# Reading a minibinder interface on a 2Fe-2S cluster protein

A cysteine sits on a short target helix, flanked by alanines, with acidic residues toward one end and loops nearby. This is the binding site on a 2Fe-2S iron-sulfur cluster binding domain-containing protein from a Gammaproteobacteria bacterium.

Target sequence: MPVVIYIDADDTRHEIDVEAGYSLMEGAFNHRLKGMLAECGGAAACGTCHSYIEAGWLERLPTIEDLEEAMLCAVPGRRSNSRLACQIRVTEDLDGIILRIADN

Starting design, a 79-residue minibinder: NYERKARRAVENLIENMEERRARIARILLDELWRSREFREAVRDLVEADERGDERRAFEAKVRTELIMIERVKEYERRQ

In silico complex, binder last:
């Protein structure tokens, strides 16, 4: 079972087992991690799952589509390693991925 | 002054774009402002910000960004 490492806004590290097929947003939301609000339920409509992907993992992620790009441009605090966690499905290849939950 | 608010809102959005796309969006600003679709999205954004309606402001930001992204991609295809 893949392990996802979430760092919340308080710098608290959470190591969470997330079954492949769930999104990174679902892993954090289902464990009630601070900052993962998921107001749109993963529909990529609200930007409340904004996260920063740690170095080394960003390049392994699928290409950002235009809607995700537009939403990332609209969120505060966008960085080069920003992604919407609801748009990233956990796979076995992502076991150990590290992301920081933005101030959502 | 609406005109100043609208220009500031668009500049803030461009500042969040990737550097290369942001440069192209700035080249296209005069063309963008001639588009009714773009002006309506920006007006919705300014009005939502004035009301404190965060949800509608976010939606208008996304619409405005999508318009800019499409025009930037069109520009890139012609270079």
């Amino acid at each position: 079972m893949p392990v996802v490492i979430y760092i919340d806004a308080d710098d608290t590290r959470h190591e969470i087992d997330v079954e492949a097929g769930y999104s990174l947003m679902e892993g954090a939301f289902n464990h009630r991690l601070k900052g993962m609000l998921a107001e749109c339920g993963g529909a990529a409509a609200c930007g409340t799952c904004h996260s920063y992907i740690e170095a080394g993992w960003l390049e392994r992620l699928p290409t950002i589509e235009d809607l995700e790009e537009a939403m990332l441009c609209a969120v505060p605090g966008r960085r080069s390693n920003s992604r919407l966690a609801c748009q990233i499905r956990v796979t076995e290849d992502l076991d150990g991925i590290i992301l920081r939950i933005a101030d959502n | 002054n609406y005109e100043r608010k609208a220009r500031r809102a668009v500049e803030n959005l461009i500042e969040n774009m990737e550097e290369r796309r942001a440069r192209i969006a700035r080249i296209l600003l005069d063309e963008l402002w001639r588009s009714r679709e773009f002006r309506e999205a920006v007006r919705d954004l300014v009005e939502a910000d004035e009301r404190g309606d965060e949800r509608r402001a976010f939606e208008a930001k996304v619409r405005t960004e999508l318009i800019m992204i499409e025009r930037v991609k069109e520009y890139e295809r012609r270079q």

Nothing here is measured in a laboratory: every structure and every change in binding is a computed prediction. Each round mutates the best binder so far, called the parent, and compares the variant with it.

## Round 1: N16K, K61I, I69Y

Binder Asn16, in helix 1, hydrogen-bonds to target Cys73 and Arg78. In binder helix 4, Lys61 rests on target Ala74, and Ile69 on target Glu69 and Ala70. Is this variant predicted to bind worse than the parent?

Result: Yes, far worse. The variant has no reliable placement on the target, so the loss cannot be traced to one mutation. The starting design remains the parent.

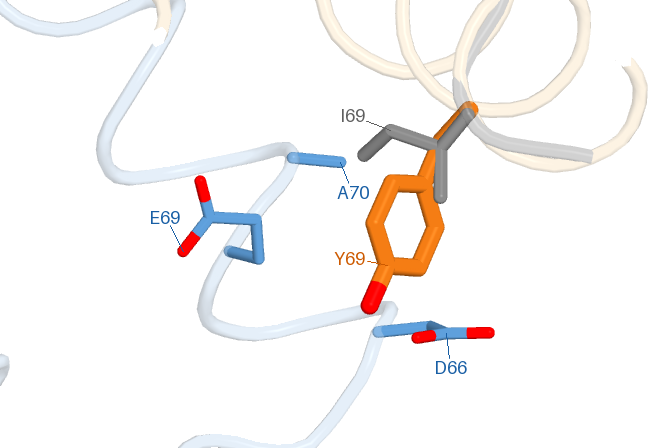
I69Y is laid onto the parent's pose near target Asp66, Glu69 and Ala70, with the old side chain gray, the new one orange and target residues blue. Here and below, any dashes link polar atoms that lie close in one sampled model; the description keeps to bonds found in a majority of the models.

## Round 2: K61L

Binder Lys61 lies against target Ala74. Would a leucine variant be expected to outcompete the parent?

Result: No, it would plausibly lose by a wide margin, and it is dropped. Its bound position is uncertain. Leucine might seem a natural partner for alanine, but lysine's unbranched chain or its charge may matter here.

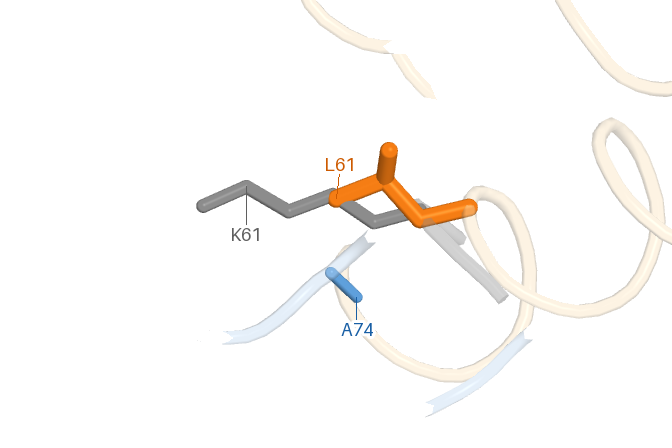
K61L is shown beside target Ala74.

## Round 3: K73H

Binder Lys73, in helix 4, forms a salt bridge with target Asp66. Which way does predicted binding move with histidine?

Result: Sharply downward, so lysine stays. No dependable complex emerges. Histidine is shorter and mostly neutral, so it probably cannot replace the charge pairing.

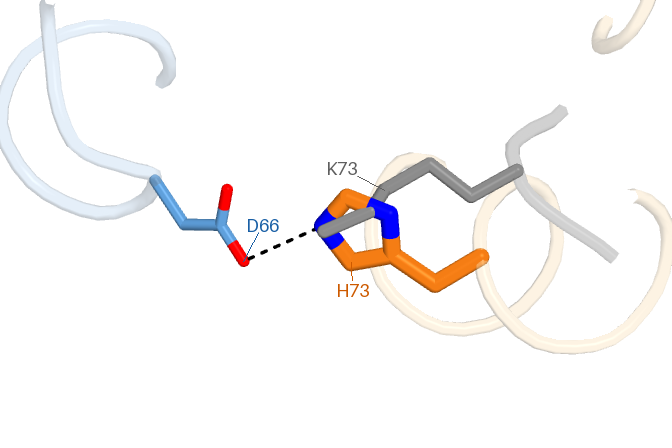
K73H is shown beside target Asp66.

## Round 4: M17F, E18Y, V62R

In the loop after binder helix 1, Met17 touches target Cys73 and Glu18 grazes target Glu69. Binder Val62, in helix 4, sits against target Ala70 and Met71. Is this variant modelled as a worse binder?

Result: Yes, much worse, and it is set aside. Its docking is unresolved. All three replacements add bulk, so crowding is possible, but none is tested alone.

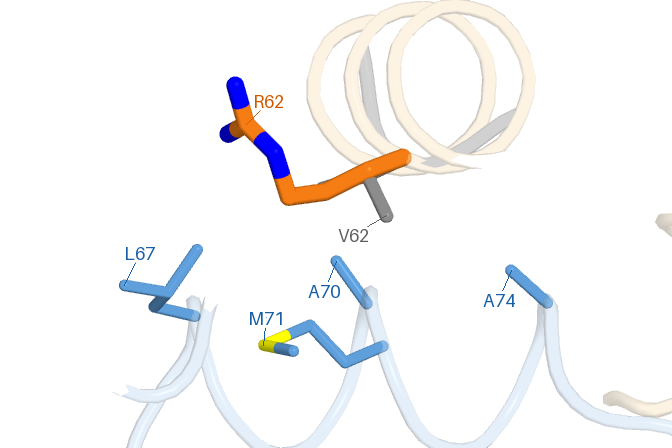
V62R is laid onto the parent's pose near target Leu67, Ala70, Met71 and Ala74.

## Round 5: K73Q

Binder Lys73, the salt-bridge partner of target Asp66, becomes glutamine. Would this variant be expected to beat the parent?

Result: No, it would plausibly fall far behind, and the parent stands. Gln73 hydrogen-bonds to target Asp66, and binder Arg21 gains a salt bridge with target Glu69, yet these do not compensate. Together with histidine, this suggests that the position needs a positive charge.

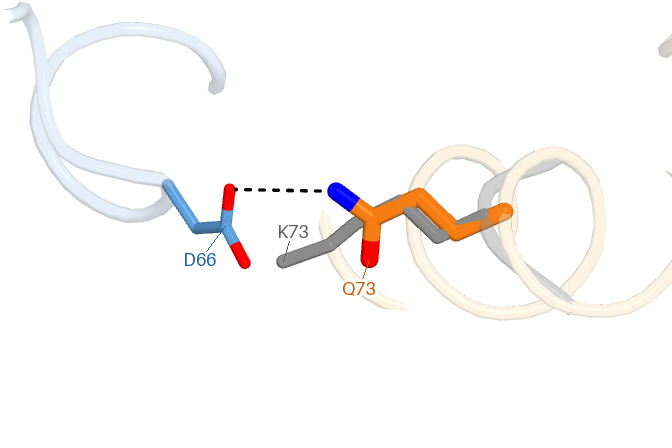
K73Q is shown with target Asp66.

## Round 6: F58V, V62Y, L66V

All three sit in binder helix 4. Phe58 covers the target's Ala45–Cys46–Gly47 loop along with Met71, Ala74 and Val75. Binder Val62 meets target Ala70 and Met71, and binder Leu66 meets target Asp66, Leu67 and Ala70. Which way does predicted binding shift?

Result: Steeply downward, so none is kept. The model finds no convincing arrangement. Losing the broad phenyl ring is a reasonable suspect, although the other mutations could contribute.

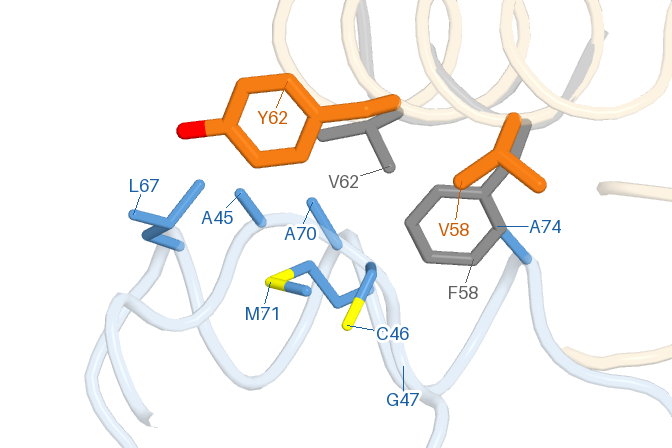
F58V and V62Y are laid onto the parent's pose near target Ala45, Cys46, Gly47, Leu67, Ala70, Met71 and Ala74.

## Round 7: K61S

Binder Lys61, which leans on target Ala74, becomes serine. Is predicted binding worse than the parent's?

Result: Yes, worse, and lysine is retained. Ser61 only brushes target Ala74, and binder Asn16 loses its backbone hydrogen bond to target Arg78. Since leucine also loses, lysine's combination of reach, flexibility and charge may be what suits this spot.

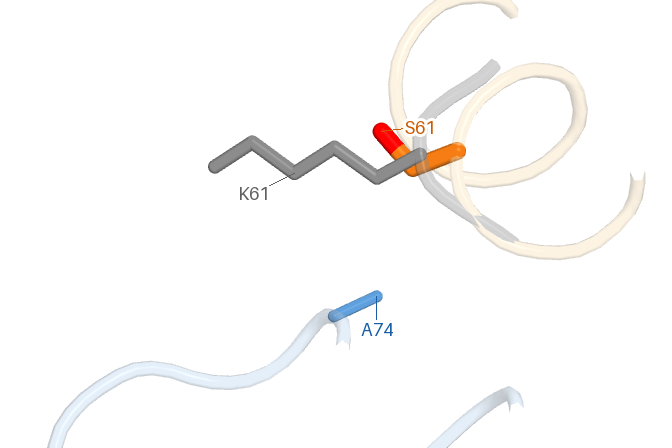
K61S is shown with target Ala74.

## Round 8: E65N

Binder Glu65, in helix 4, lies against target Ala70 and Cys73. Would an asparagine variant be expected to outcompete the parent?

Result: Yes, plausibly it would, and it becomes the parent. Asn65 gives up contact with target Cys73 but touches target Ala70 and hydrogen-bonds to its backbone. A shorter, neutral residue probably sits more comfortably than a carboxylate against this largely nonpolar patch on an acidic helix.

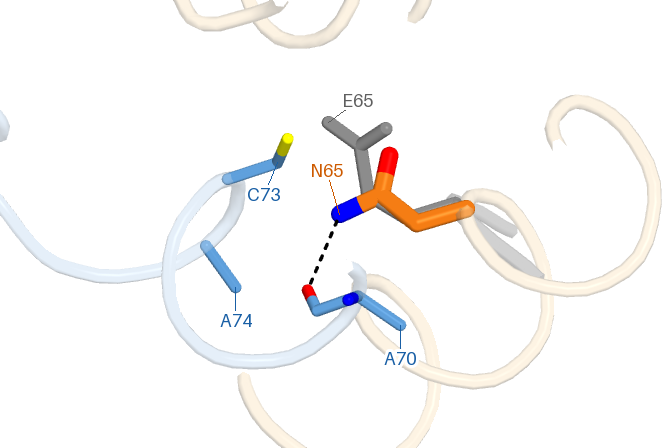
E65N is shown with target Ala70, Cys73 and Ala74.

## Round 9: L13I, N16E, N65Q

In binder helix 1, Leu13 skims target Cys73, and Asn16 hydrogen-bonds to target Cys73 and Arg78. Binder Asn65 bonds to the backbone of target Ala70. In which direction does computed binding go?

Result: Far downward, and the E65N design remains the parent. The binding geometry is undetermined. Glutamate lacks asparagine's side-chain hydrogen-bond donor, and glutamine lengthens position 65, but their effects cannot be separated from each other or from L13I.

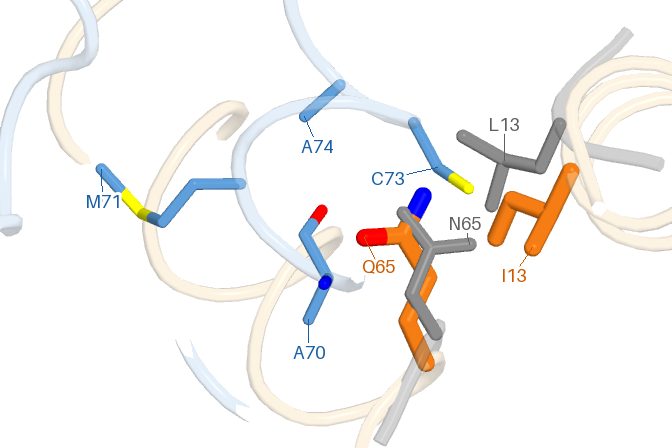
N65Q and L13I are shown with target Ala70, Met71, Cys73 and Ala74.

## Round 10: R21K, D49E, N65A

Binder Arg21, in helix 2, and Asp49, in helix 3, have no lasting contact with the target. Binder Asn65 touches and hydrogen-bonds to target Ala70. Is this variant predicted to bind worse?

Result: No, it binds better in the model, and all three mutations carry forward. Ala65 fits against target Ala70 and Cys73, binder Lys21 reaches target Glu69, and binder Glu49 stays out of contact. Binder Leu13 now settles on target Cys73, while binder Glu18 gains a backbone hydrogen bond to target Glu69. A small residue at 65 may let the surfaces close together, but no single mutation can take the credit.

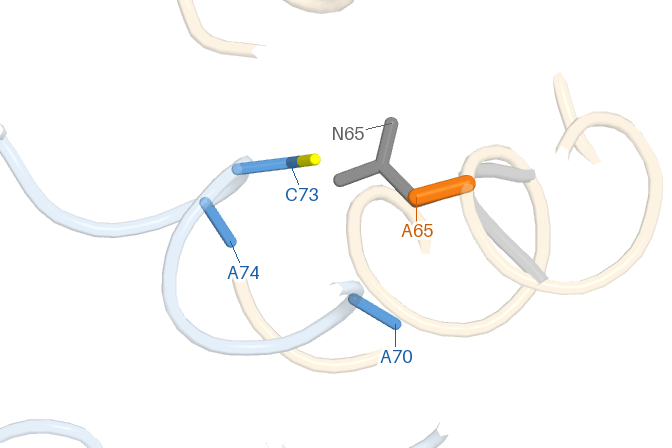
N65A is shown with target Ala70, Cys73 and Ala74.

## Round 11: N16Y

In the new parent, binder Asn16 touches target Cys73 and hydrogen-bonds to the backbones of target Cys73 and Val75. Its own backbone bonds to target Arg78. Would tyrosine be expected to give the variant the edge?

Result: No, it would plausibly lose, so asparagine stays. Tyr16 contacts target Cys73, Pro76 and Arg78, bonds to the target's Gly77 backbone and keeps the Arg78 bond. The bonds to target Cys73 and Val75 disappear, and they seem to be worth more than the wider coverage.

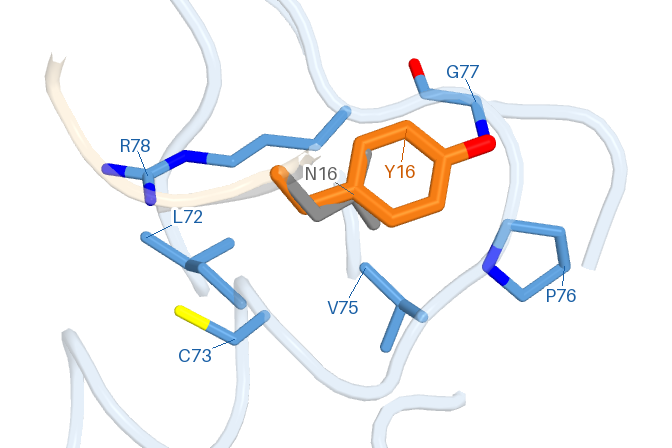
N16Y is shown with target Leu72, Cys73 and the Val75–Arg78 stretch.

## Round 12: V62Q

Binder Val62 nestles against target Ala70 and Met71. Which way does glutamine move predicted binding?

Result: Downward, and valine is kept. Gln62 touches the same residues, but binder Phe58 trades target Gly47 for Val75, and binder Leu66 loses target Leu67. A longer, polar side chain probably suits this nonpolar patch less well and unsettles its neighbours.

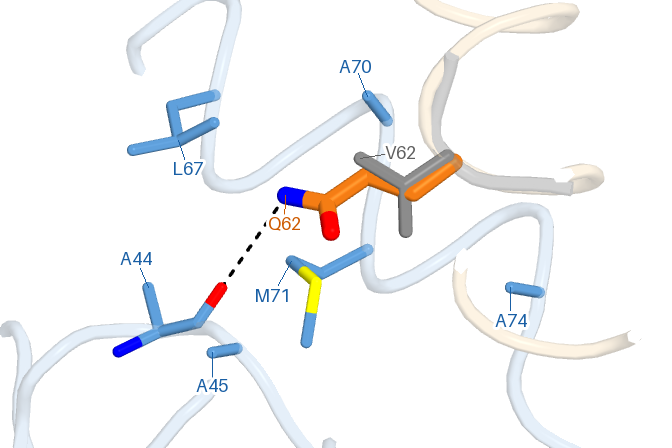
V62Q is shown with target Ala44, Ala45, Leu67, Ala70, Met71 and Ala74.

## Round 13: A65I

Binder Ala65 sits against target Ala70 and Cys73. Is an isoleucine variant predicted to bind worse?

Result: Yes, worse, and it is not adopted. Ile65 keeps both contacts and adds target Ala74, but binder Leu13 loses target Cys73. The extra bulk may hold the surfaces apart, consistent with the earlier gain when glutamate gives way to the shorter asparagine.

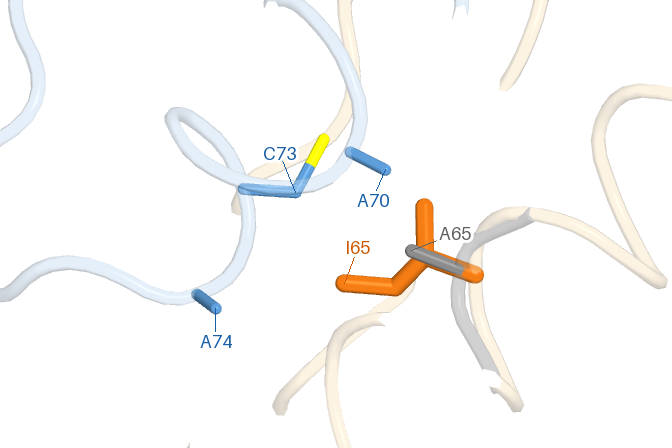
A65I is shown with target Ala70, Cys73 and Ala74.

## Round 14: L66V

Binder Leu66 rests on target Asp66, Leu67 and Ala70. Would a valine variant be expected to outcompete the parent?

Result: Plausibly not; they look evenly matched, and the parent stays. Val66 only grazes target Leu67 and Ala70, and binder Val62 loses target Ala70. Close packing at position 66 apparently contributes little.

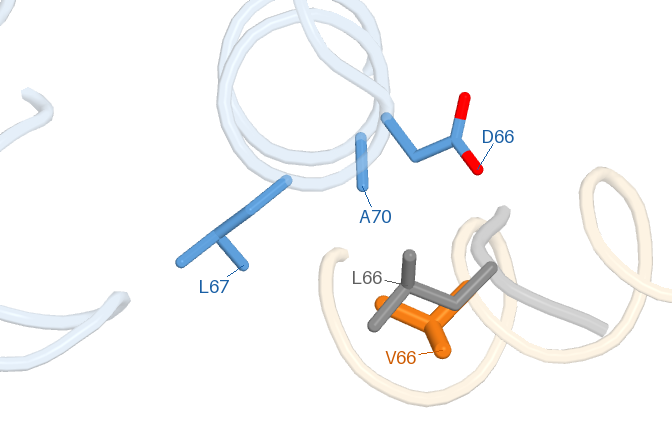
L66V is shown with target Asp66, Leu67 and Ala70.

## Round 15: E18S, R26F, I69Y

Binder Glu18 bonds through its backbone to target Glu69, while binder Arg26, in helix 2, has no steady partner on the target. Binder Ile69 contacts target Asp66, Glu69 and Ala70. Which way does modelled binding move?

Result: Strongly downward, so the variant is discarded. Tyr69 hydrogen-bonds to target Glu69 and touches it, Ala70 and Cys73. Neither Ser18 nor Phe26 holds a target contact, and binder Val62 loses target Ala70. The ring may displace the helix, but the three mutations cannot be disentangled.

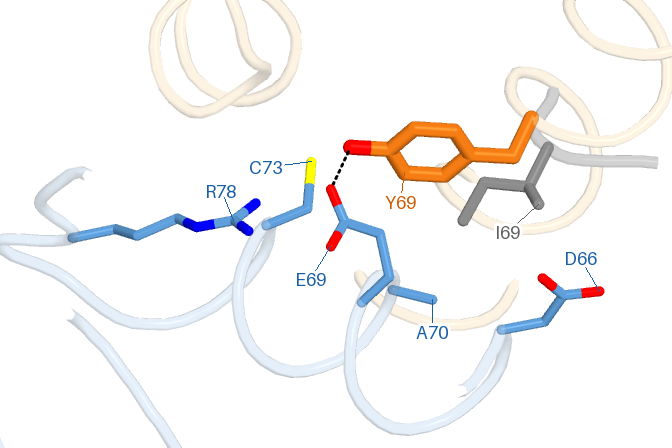
I69Y is shown with target Asp66, Glu69, Ala70, Cys73 and Arg78.

## Round 16: N16F

Binder Asn16 hydrogen-bonds to target Cys73, Val75 and Arg78. Is predicted binding worse with phenylalanine?

Result: Yes, worse, and the parent is unchanged. Phe16 lies against target Cys73 and Arg78 and keeps the backbone bond to Arg78. Like tyrosine, it forfeits the bonds to target Cys73 and Val75, which points to the value of asparagine's amide.

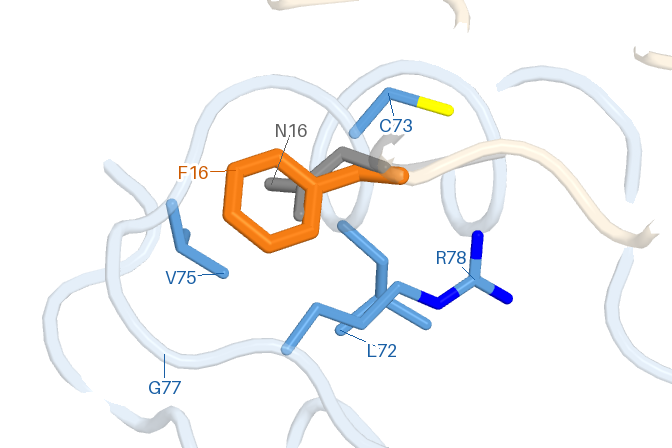
N16F is shown with target Leu72, Cys73, Val75, Gly77 and Arg78.

## Round 17: M17Y, A65L, L66K

Binder Met17 touches target Cys73, binder Ala65 meets target Ala70 and Cys73, and binder Leu66 meets target Asp66, Leu67 and Ala70. Would this variant be expected to beat the parent?

Result: No, it would plausibly lose heavily, and it goes no further. No trustworthy binding mode appears. Larger residues at 17 and 65 may crowd target Cys73, although L66K could also be responsible.

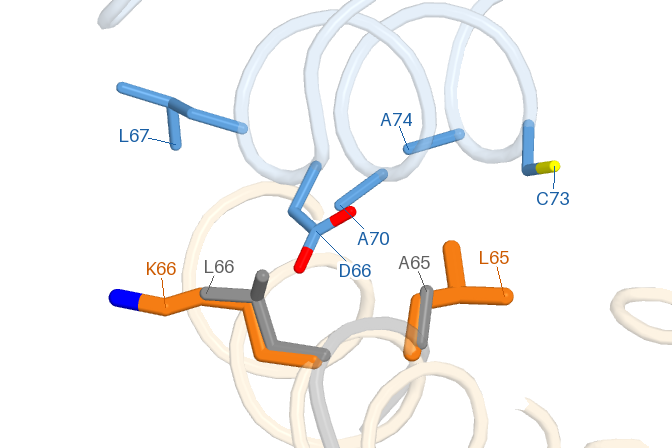
A65L and L66K are shown with target Asp66, Leu67, Ala70, Cys73 and Ala74.

## Round 18: E18V, L66E, K73L

Binder Glu18 makes its backbone bond to target Glu69. Binder Leu66 touches target Asp66, Leu67 and Ala70, and binder Lys73 forms the salt bridge with Asp66. In which direction does predicted binding go?

Result: Far downward, so the parent stands. Val18 only skims target Glu69 and Arg78, Glu66 keeps just target Ala70, and Leu73 hardly reaches target Asp66. Binder Leu13 loses target Cys73, and binder Val62 loses target Ala70. Removing the salt bridge while adding an acid near an acidic surface is a likely cause, though neither is isolated here.

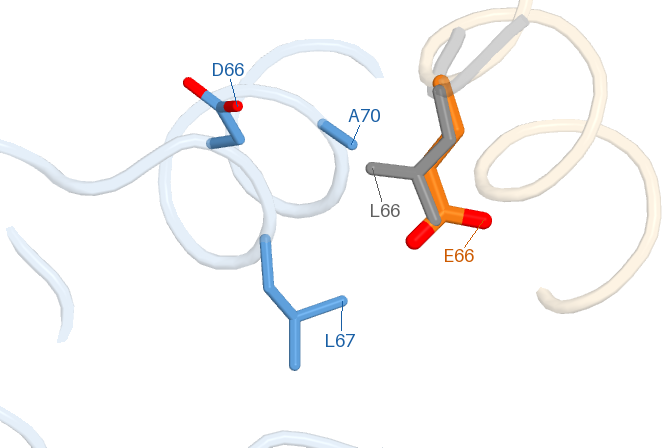
L66E is shown with target Asp66, Leu67 and Ala70.

## The final design

The best design comes from round 10 and differs from the start by R21K, D49E and E65A. It is predicted to bind far better than the starting design, with a confidently modelled interface.

Final sequence: NYERKARRAVENLIENMEERKARIARILLDELWRSREFREAVRDLVEAEERGDERRAFEAKVRTALIMIERVKEYERRQ

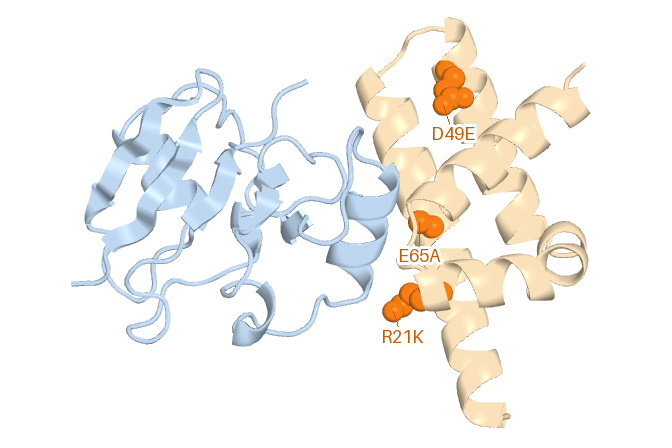
The final complex shows the target in pale blue, the binder in pale orange and the side chains that differ from the start as orange spheres.

## What this target wants

The predictions favor a close fit over the target's Ala70, Met71, Cys73 and Ala74. On the binder, that means a small, neutral residue at 65, a compact nonpolar valine at 62 and lysine at 61. Binder Phe58 spans the neighbouring target loop, and binder Leu13, Met17 and Ile69 complete the packing, although these are changed only in combinations. Position 66 accepts leucine or valine.

The favored polar anchors are binder Asn16, bonding to the target backbone at Cys73 and Val75, and binder Lys73, pairing with target Asp66. Binder Glu18 and Lys21 add contacts with target Glu69 whose separate value is unknown.

The predictions argue against aromatic rings at binder position 16, bulk or negative charge at 65, glutamine at 62, leucine or serine at 61, and loss of the positive charge at 73. On this surface, a larger side chain that touches more of the target can still lower predicted binding.